# A nanobody against glycine–tRNA ligase

Glycine–tRNA ligase is the enzyme that attaches glycine to its transfer RNA. The sequence used here may represent only one domain of it, and the binding site lies mainly along its helices.

Target sequence: MFNDFEAEANRLIEEGLVHPAYDYILKCSHTFNLLDARGTVSVTERAGFLSRIRNMARKVARAFVEEREN

The binder is a nanobody, a single antibody domain whose framework supports three variable loops, CDR1 to CDR3. Its residues are numbered sequentially, not by an antibody scheme.

Starting nanobody: QVQLVESGGGSVQAGGSLRLSCVASGDTSSIDVFGWFRQAPGKEREGVAALIARFDVSYYADSVKGRFTVSLDNAKNTVYLQMNSLKPEDTALYYCAAALKGGGNILSRNNYDYWGQGTQVTVSA

This is the structural model for those sequences.
């Protein structure tokens, strides 16, 4: 579930579809919060999930601002 | 409803530093993005820095990158703009803004729902 949302977000980023990509990043964040609340995520796994989410969010923010310059 | 109040503006010589504060009140849990904008006399309001609160991701206009830092203190509902190495061209009225829904150009004023009234920053040569 998380991995499926992540894969779709990254695909949409590569296609320049930044609005739908942001929606999938939000789905990743929500899925992570549910997993974390259930105690199914180790300390190491938590850091990894958060880093992946943050990296995607940074890419979308950059792409959106730069999209208008073209 | 969200209310934003800026403070910390003032006069400083080139090379100096200032720290702006923006206190958010009301339904602050709904805010997705905080932005800092500025407007010099006779110019359009321009985006300076933005912070996506839930991911702690910041983005900066090229003209301030490396000199300005945006941050958030969730406990105080306060957004800060640390401005270092100030230049005369940074002179402007600085606005805090909040957006309830992200996913757009976070340096575009058109994506923001709530605005403060501004705090003046003057940088003398």
């Amino acid at each position: 579930m998380f991995n499926d949302f992540e894969a779709e977000a990254n695909r949409l980023i590569e296609e320049g579809l930044v609005h739908p990509a942001y929606d999938y990043i939000l789905k990743c964040s929500h899925t992570f919060n549910l997993l974390d609340a259930r105690g199914t995520v180790s300390v190491t796994e938590r850091a990894g999930f958060l880093s992946r989410i943050r990296n995607m969010a940074r890419k979308v923010a950059r792409a959106f601002v730069e999209e208008r310059e073209n | 409803q969200v209310q934003l109040v800026e403070s910390g503006g003032g006069s400083v010589q080139a090379g100096g530093s200032l720290r702006l504060s923006c206190v958010a009140s009301g339904d602050t849990s709904s805010i997705d993005v905080f932005g800092w904008f500025r407007q010099a006399p006779g110019k359009e309001r321009e985006g300076v820095a933005a912070l996506i609160a839930r991911f702690d991701v910041s983005y900066y206009a090229d003209s301030v990158k490396g000199r300005f830092t945006v941050s958030l203190d969730n406990a105080k509902n306060t957004v800060y703009l640390q401005m270092n190495s100030l230049k005369p061209e940074d002179t402007a009225l600085y606005y805090c803004a909040a957006a309830l829904k992200g996913g757009g150009n976070i340096l575009s004023r058109n994506n923001y729902d709530y605005w403060g009234q501004g705090t003046q920053v003057t940088v003398s040569a």

All structures and outcomes described here are computational predictions, with no experimental measurement behind them.

In the starting model, CDR2 supplies much of the contact. Its Phe55 lies among the target's Tyr22, Ile25, Leu26, Ser29, Ile53 and Ala57, while its Val57 and Tyr59 follow the target helix from Arg54 to Val65. Asp32 of CDR1 hydrogen-bonds to the target's Tyr22. In CDR3, the Gly103 backbone bonds to the target's His19, and Asn105 rests against the target's Phe64 and Val65.

Each trial mutates the best design so far, called the reference, and is compared with it.

## The CDR3 loop and the CDR2 patch

Trial 1 changes Gly104 to Tyr in CDR3, where the glycine only grazes the target's His19 and Phe64. The predicted change in binding is a decrease, and the mutation is dropped. The variant has no reliably modelled position on the target. Glycine takes little room and permits unusual backbone angles, and the loop may depend on either property.

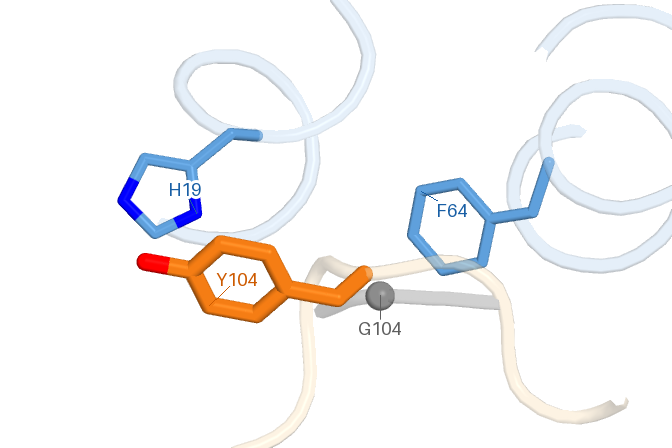
Gly104 to Tyr beside the target's His19 and Phe64, with the old side chain in gray, the new one in orange and target residues in blue. Here and below, any dashes link polar atoms that lie close in one sampled model; some don't hold up in repeat predictions, and the text doesn't count them.

Trial 2 combines Leu100 to Val with Asn111 to Tyr, at two CDR3 positions that make no lasting contact with the target. With these mutations, the target is expected to be held about as tightly, so the reference stands. Neither new side chain engages the target, which probably explains the tie, although the bond from the binder's Gly103 to the target's His19 is lost.

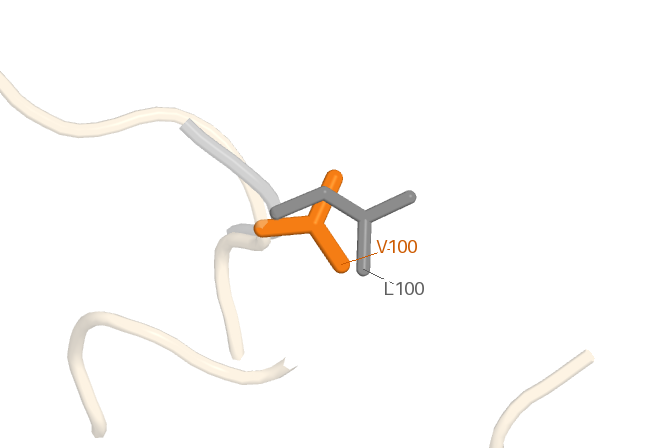
Leu100 to Val, with no target residue near enough to be drawn.

Trial 3 pairs Phe55 to Tyr in CDR2 with Leu107 to Tyr in CDR3. Phe55 fills the largely hydrophobic patch around the target's Ile25, Leu26 and Ile53, whereas Leu107 just brushes the target's Val65. The variant's predicted affinity comes out behind that of the reference, and it is set aside. No dependable complex emerges. An added hydroxyl may fit poorly in a nonpolar patch, but the mutation at 107 could equally be responsible.

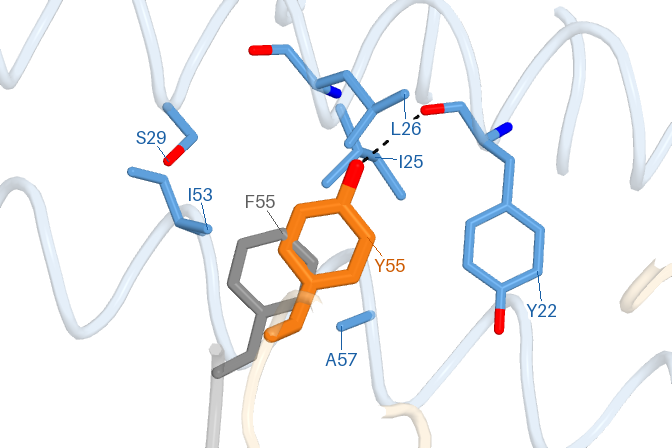
Phe55 to Tyr among the target's Tyr22, Ile25, Leu26, Ser29, Ile53 and Ala57.

Trial 4 changes Tyr112 to Trp, at a CDR3 position with no consistent target contact. The model suggests a far better binder, which becomes the reference. Trp112 packs against the target's Phe64 and forms hydrogen bonds to that residue's backbone and to the target's Glu67. The nanobody also shifts, bringing its Val33 against Phe64 and its Asp32 and Ile52 against Tyr22, while its Asn105 leaves Phe64 and Val65. The large indole, offering both a nonpolar face and a hydrogen-bond donor, plausibly stabilizes this new arrangement.

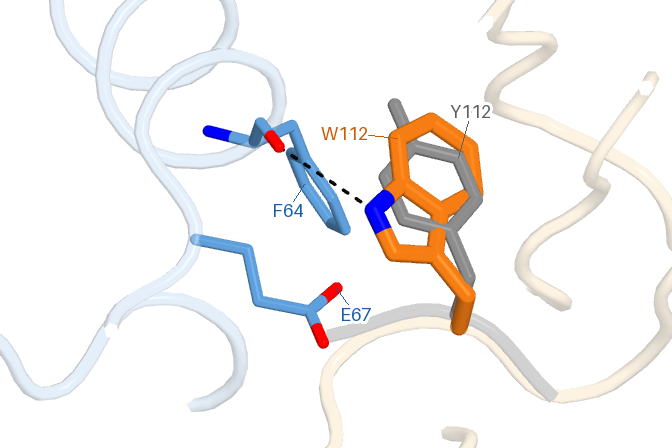
Tyr112 to Trp beside the target's Phe64 and Glu67, with the old binder laid onto the new pose.

Trial 5 changes Asp56 to Gly in CDR2, where the aspartate bonds through its backbone to the target's Arg54. The mutation is computed to be roughly neutral for binding and is not kept. Glycine makes the same backbone bond, which suggests that the acidic side chain adds little.

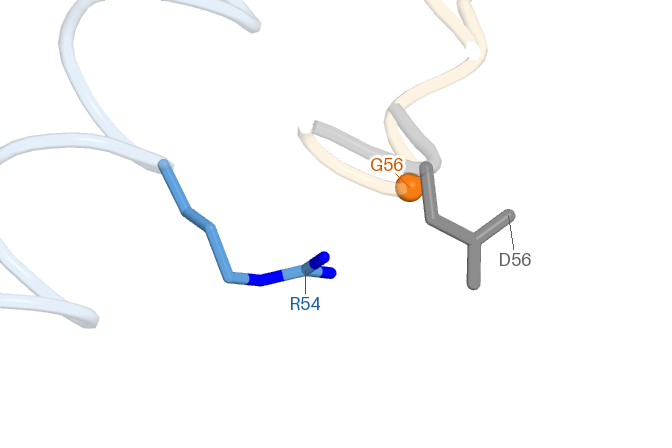
Asp56 to Gly next to the target's Arg54.

## The middle of CDR3 and the neighboring CDR2

Trial 6 introduces Gly102 to Ser and Ile106 to Leu in CDR3. The original residues lightly touch the target's Asp23 and Pro20, respectively. The pair is predicted to leave the nanobody far less able to bind, and is discarded. The model cannot place the variant with confidence, and this trial alone cannot say which mutation is responsible.

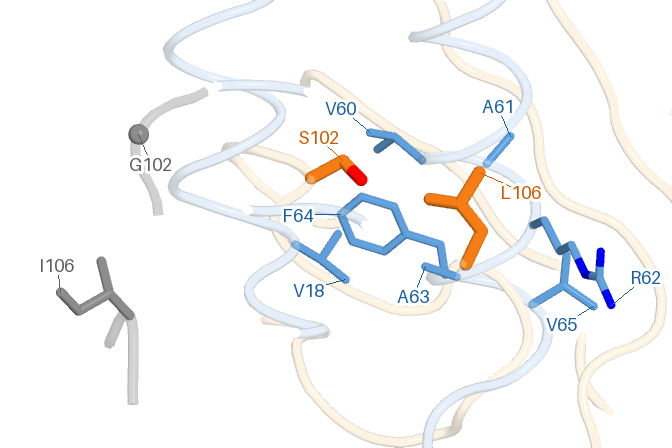
Ile106 to Leu and Gly102 to Ser, with the variant laid onto the earlier design's pose and the target's Val18 and Val60 through Val65 drawn.

Trial 7 makes Ile106 to Leu alone, again replacing the residue that grazes the target's Pro20. Predicted binding shows a large decrease, so the reference is unchanged. The placement is again uncertain, and this mutation is therefore enough to account for the previous loss. Such a faint contact does not explain the effect; moving the branch point of the side chain may alter how the loop folds.

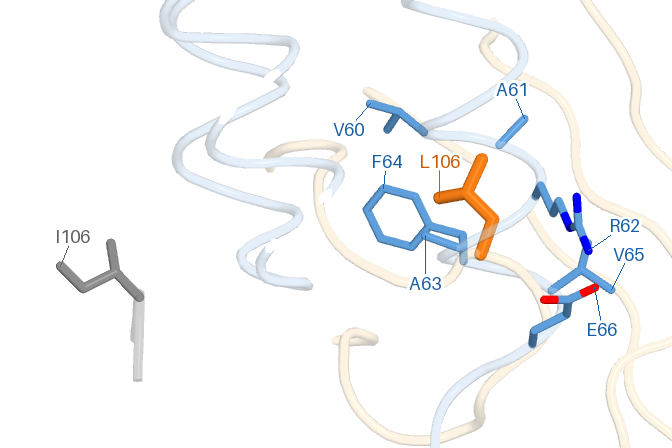
Ile106 to Leu, with the variant laid onto the earlier design's pose near the target's Val60 through Glu66.

Trial 8 changes Ala50 to Trp in CDR2, where the alanine sits just within reach of the target's Ala61, Phe64 and Val65. Were it adopted, the target would be held much more weakly according to the model, so it is rejected. No convincing bound structure is found. A methyl group already reaches the helix here, and there is probably no room for an indole.

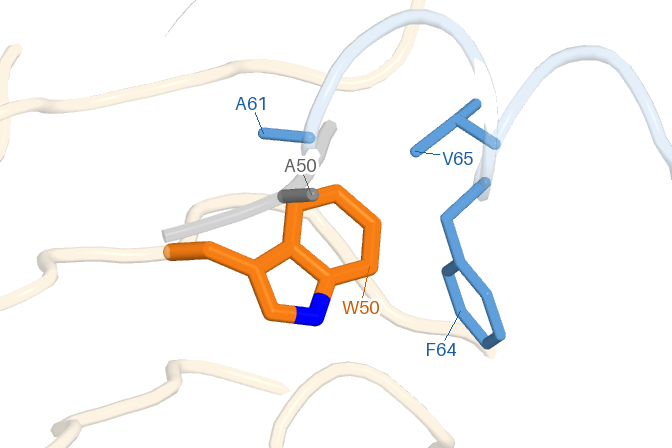
Ala50 to Trp facing the target's Ala61, Phe64 and Val65.

Trial 9 combines Lys101 to Leu with Ile106 to Lys in CDR3. Lys101 lies against the target's Leu26, and Ile106 skims the target's Pro20. In predicted affinity the variant comes out ahead, and it becomes the reference. Leu101 packs against the target's His19, Tyr22 and Phe64, and Lys106 also rests on His19. The binder's Ala50 settles against the target's Ala61, while hydrogen bonds from its Asp32 to Tyr22 and its Asn111 backbone to His19 disappear. An uncharged leucine should suit this cluster of rings, but the gain belongs to the pair.

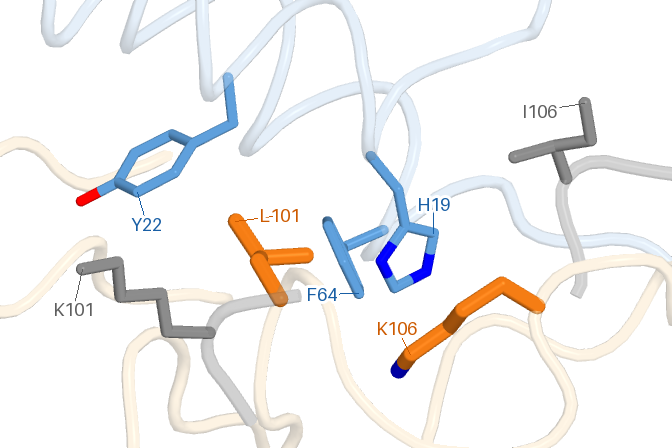
Lys101 to Leu and Ile106 to Lys near the target's His19, Tyr22 and Phe64, with the old binder laid onto the new pose.

Trial 10 restores two starting residues, with Lys106 to Ile and Trp112 to Tyr. The lysine contacts the target's His19, and the tryptophan contacts its Phe64 and Glu67. The result is likely a far poorer binder in the model and is not retained. Its position on the target is unresolved. The variant is simply the starting design with Leu101, so that leucine appears insufficient without support from other mutations.

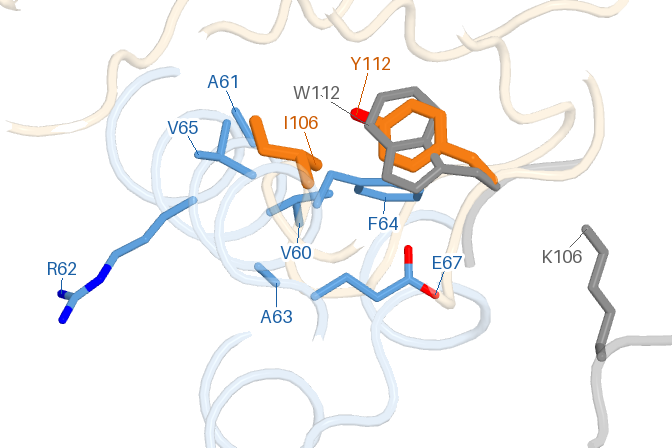
Trp112 to Tyr and Lys106 to Ile, with the variant laid onto the earlier design's pose near the target's Val60 through Val65 and Glu67.

Trial 11 makes Phe55 to Arg and Leu101 to Tyr. Phe55 occupies the patch around the target's Ile25 and Leu26, and Leu101 meets the target's His19, Tyr22 and Phe64. Together they are a large setback for predicted binding, and both are dropped. No trustworthy complex is obtained. A charge in the hydrophobic patch or a bulky ring in the aromatic cluster could each be costly, and the trial does not separate them.

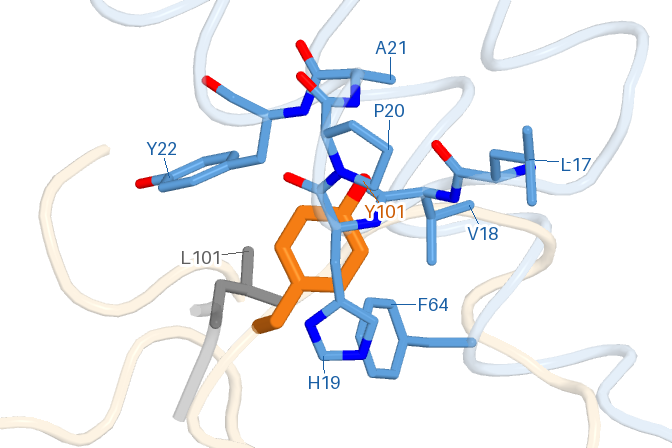
Leu101 to Tyr, with the variant laid onto the earlier design's pose near the target's Leu17 through Tyr22 and Phe64.

## The flanks of CDR3 and the edge of CDR2

Trial 12 pairs Asn110 to Arg with Trp112 to Asn. Asn110 is only marginally in contact with the target's Glu67, while Trp112 packs on the target's Phe64 and bonds to its backbone and to Glu67. The variant is expected to be better able to bind, and becomes the reference. Neither new residue keeps a stable contact with the target. Instead, the framework's Phe37 packs against the target's Phe64, Val65 and Arg68, and the binder's Leu101 loses touch with Phe64.

The gain seems indirect: the two mutations may rearrange CDR3 so that the framework can reach the helix. Tryptophan at 112 is evidently useful in one arrangement and dispensable in another.

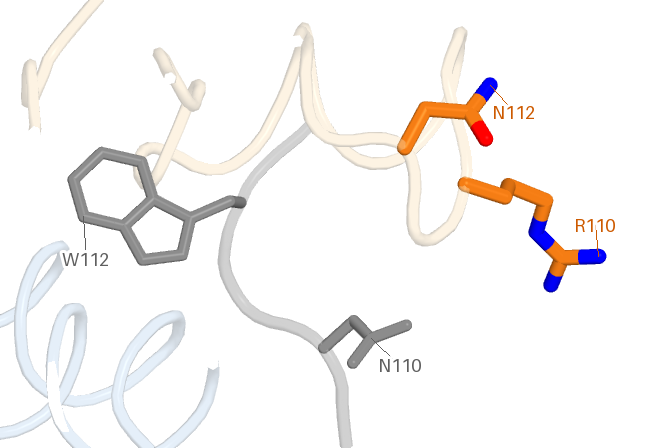
Asn110 to Arg and Trp112 to Asn, with the old binder laid onto the new pose and no target residue close enough to be drawn.

Trial 13 changes Ala99 to Tyr near the start of CDR3, where the alanine packs against the target's Phe64. Computed binding decreases, and alanine is retained. Tyrosine still touches Phe64, and the binder's Tyr59 gains a hydrogen bond to the target's Glu66. However, the framework's Phe37 loses the target's Val65 and Arg68, and its Glu44 loses the target's Asn70. The larger side chain probably props the framework away from the helix.

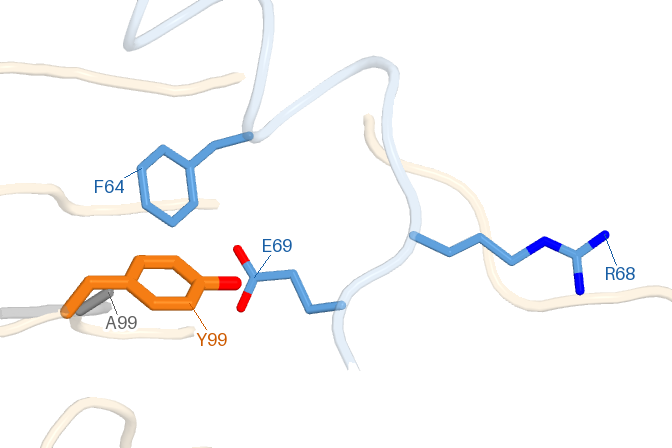
Ala99 to Tyr near the target's Phe64, Arg68 and Glu69.

Trial 14 combines Ala99 to Pro with Asp113 to His. Ala99 rests on the target's Phe64, and Asp113, in CDR3, forms a salt bridge with the target's Arg68. With this pair the target is predicted to be held more weakly, so the reference stays. The nanobody shifts, and both new residues touch the target's His19 and Phe64, with His113 also hydrogen-bonding to His19 and Glu67. The framework's Arg45 gains a salt bridge to the target's Glu69. These additions apparently fail to repay the loss of the Arg68 salt bridge and of the same framework contacts as in trial 13.

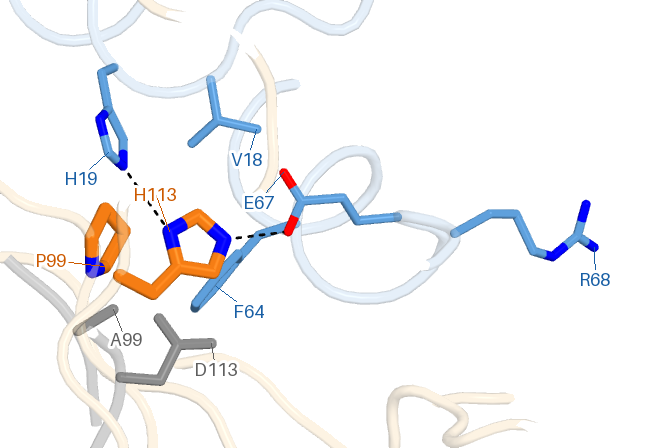
Asp113 to His and Ala99 to Pro near the target's Val18, His19, Phe64, Glu67 and Arg68.

Trial 15 changes Ser58 to Asp in CDR2, at the fringe of the target's Arg58. Predicted affinity comes out about even, and the mutation is not carried forward. Despite the opposite charges, the aspartate remains in only glancing contact, probably too distant or poorly oriented for a salt bridge.

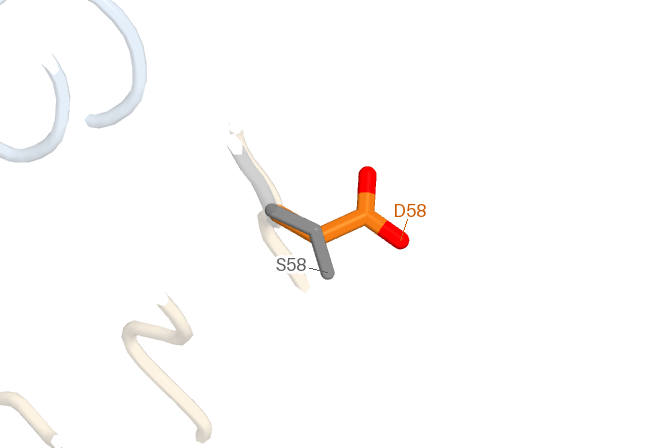
Ser58 to Asp, with no target residue within drawing range.

Trial 16 changes Ala99 to Ile, again replacing the methyl group that meets the target's Phe64. The model indicates a poorer binder, which is set aside. Isoleucine keeps the Phe64 contact but produces the same gains and losses as tyrosine in trial 13. That two such different side chains behave alike points to size as the problem.

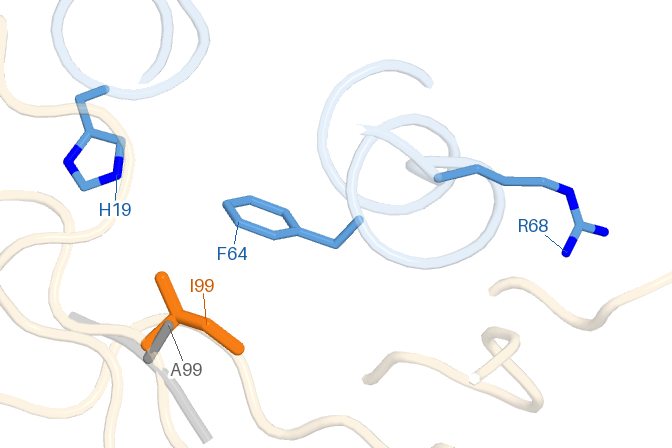
Ala99 to Ile near the target's His19, Phe64 and Arg68.

Trial 17 joins Ala99 to Tyr with Leu101 to Val. In the reference, these positions pack against the target's Phe64 and Tyr22, respectively. The combination is computed to be a large setback for binding and is discarded. Tyr99 now packs on the target's His19 and bonds to its backbone, while Val101 touches the target's Tyr22 and Leu26. The framework's Phe37, Glu44 and Arg45 all lose contacts. Since Tyr99 alone costs less, the shorter valine appears to add to the damage.

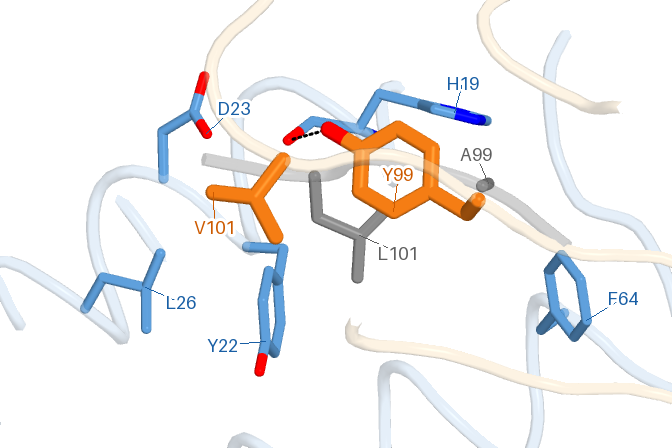
Leu101 to Val and Ala99 to Tyr near the target's His19, Tyr22, Asp23, Leu26 and Phe64, with the old binder laid onto the new pose.

Trial 18 changes Leu101 to Glu, replacing the side chain that lies against the target's Tyr22. The variant is predicted to be much less able to bind, and leucine stays. Glutamate rests on the target's Leu26 instead, the nanobody shifts, and framework contacts with the target's Arg68 and Asn70 are lost. A carboxylate is probably ill suited to this nonpolar surface, particularly with the target's Asp23 nearby.

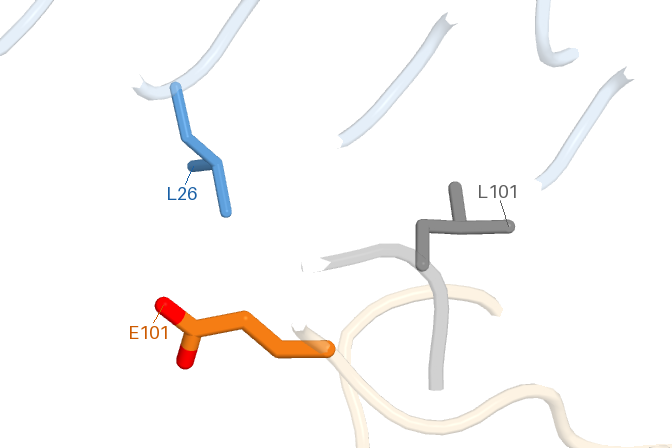
Leu101 to Glu beside the target's Leu26, with the old binder laid onto the new pose.

Trial 19 changes Ala97 to Asp at the base of CDR3, where the alanine scarcely reaches the target's Phe64. Predicted binding is essentially unchanged, so the reference is kept. Asp97 forms a salt bridge with the target's Arg68, and the binder's Ala50 gains contact with Phe64. The cost of stripping water from a new charge may cancel the benefit, especially as the binder's Asp113 already pairs with this arginine in the reference.

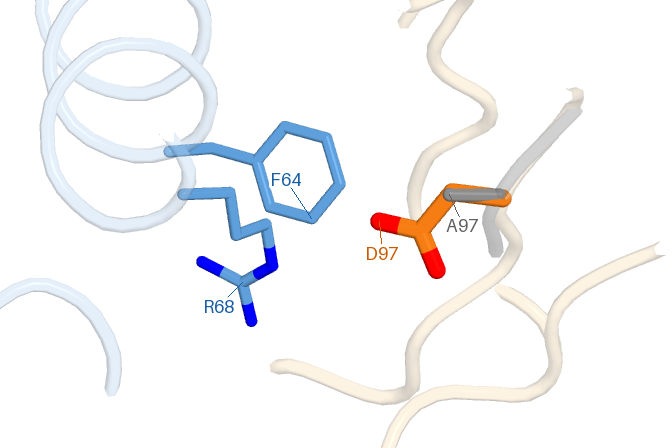
Ala97 to Asp near the target's Phe64 and Arg68.

## The complete interface

The best design overall is the variant from trial 12. It differs from the start by Lys101 to Leu, Ile106 to Lys, Asn110 to Arg and Tyr112 to Asn. It is predicted to bind far better than the starting nanobody, and its interface is modelled with confidence.

Final nanobody: QVQLVESGGGSVQAGGSLRLSCVASGDTSSIDVFGWFRQAPGKEREGVAALIARFDVSYYADSVKGRFTVSLDNAKNTVYLQMNSLKPEDTALYYCAAALLGGGNKLSRRNNDYWGQGTQVTVSA

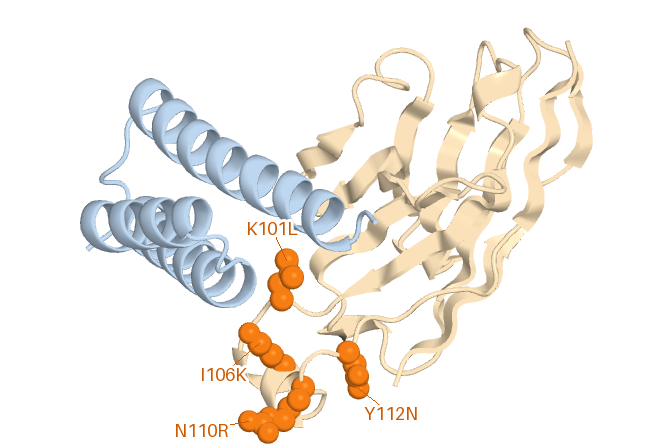
The whole final complex, with the target in pale blue, the binder in pale orange and the side chains that differ from the start as orange spheres.

The predictions favor a binder that covers two connected areas of this target. One is the hydrophobic patch around Tyr22, Ile25, Leu26, Ile53 and Ala57. The binder fills it with Phe55, while its Asp32, Ile52 and Leu101 pack against Tyr22. Leucine is the preferred residue at 101, where a negative charge should be avoided. Phe55 is also worth keeping, although its replacements were only tried alongside other mutations.

The other area runs from the target's Ala61 through Phe64 and Val65 to Arg68 and the end of the chain. Here the models favor nonpolar or aromatic side chains at binder positions 33, 37, 59 and 115, an acidic partner for Arg68 at 113, and backbone hydrogen bonds from framework positions 45 and 47. Small residues at binder positions 50 and 99 appear to allow this close approach.

Within CDR3, the predictions favor keeping Gly104, avoiding leucine at 106, and retaining Arg110 and Asn112 together, even though that pair makes no steady contact. They give no advantage to extra acidic residues at 58 or 97, and they disfavor added bulk that gains local contacts while pulling the framework off the target's helix.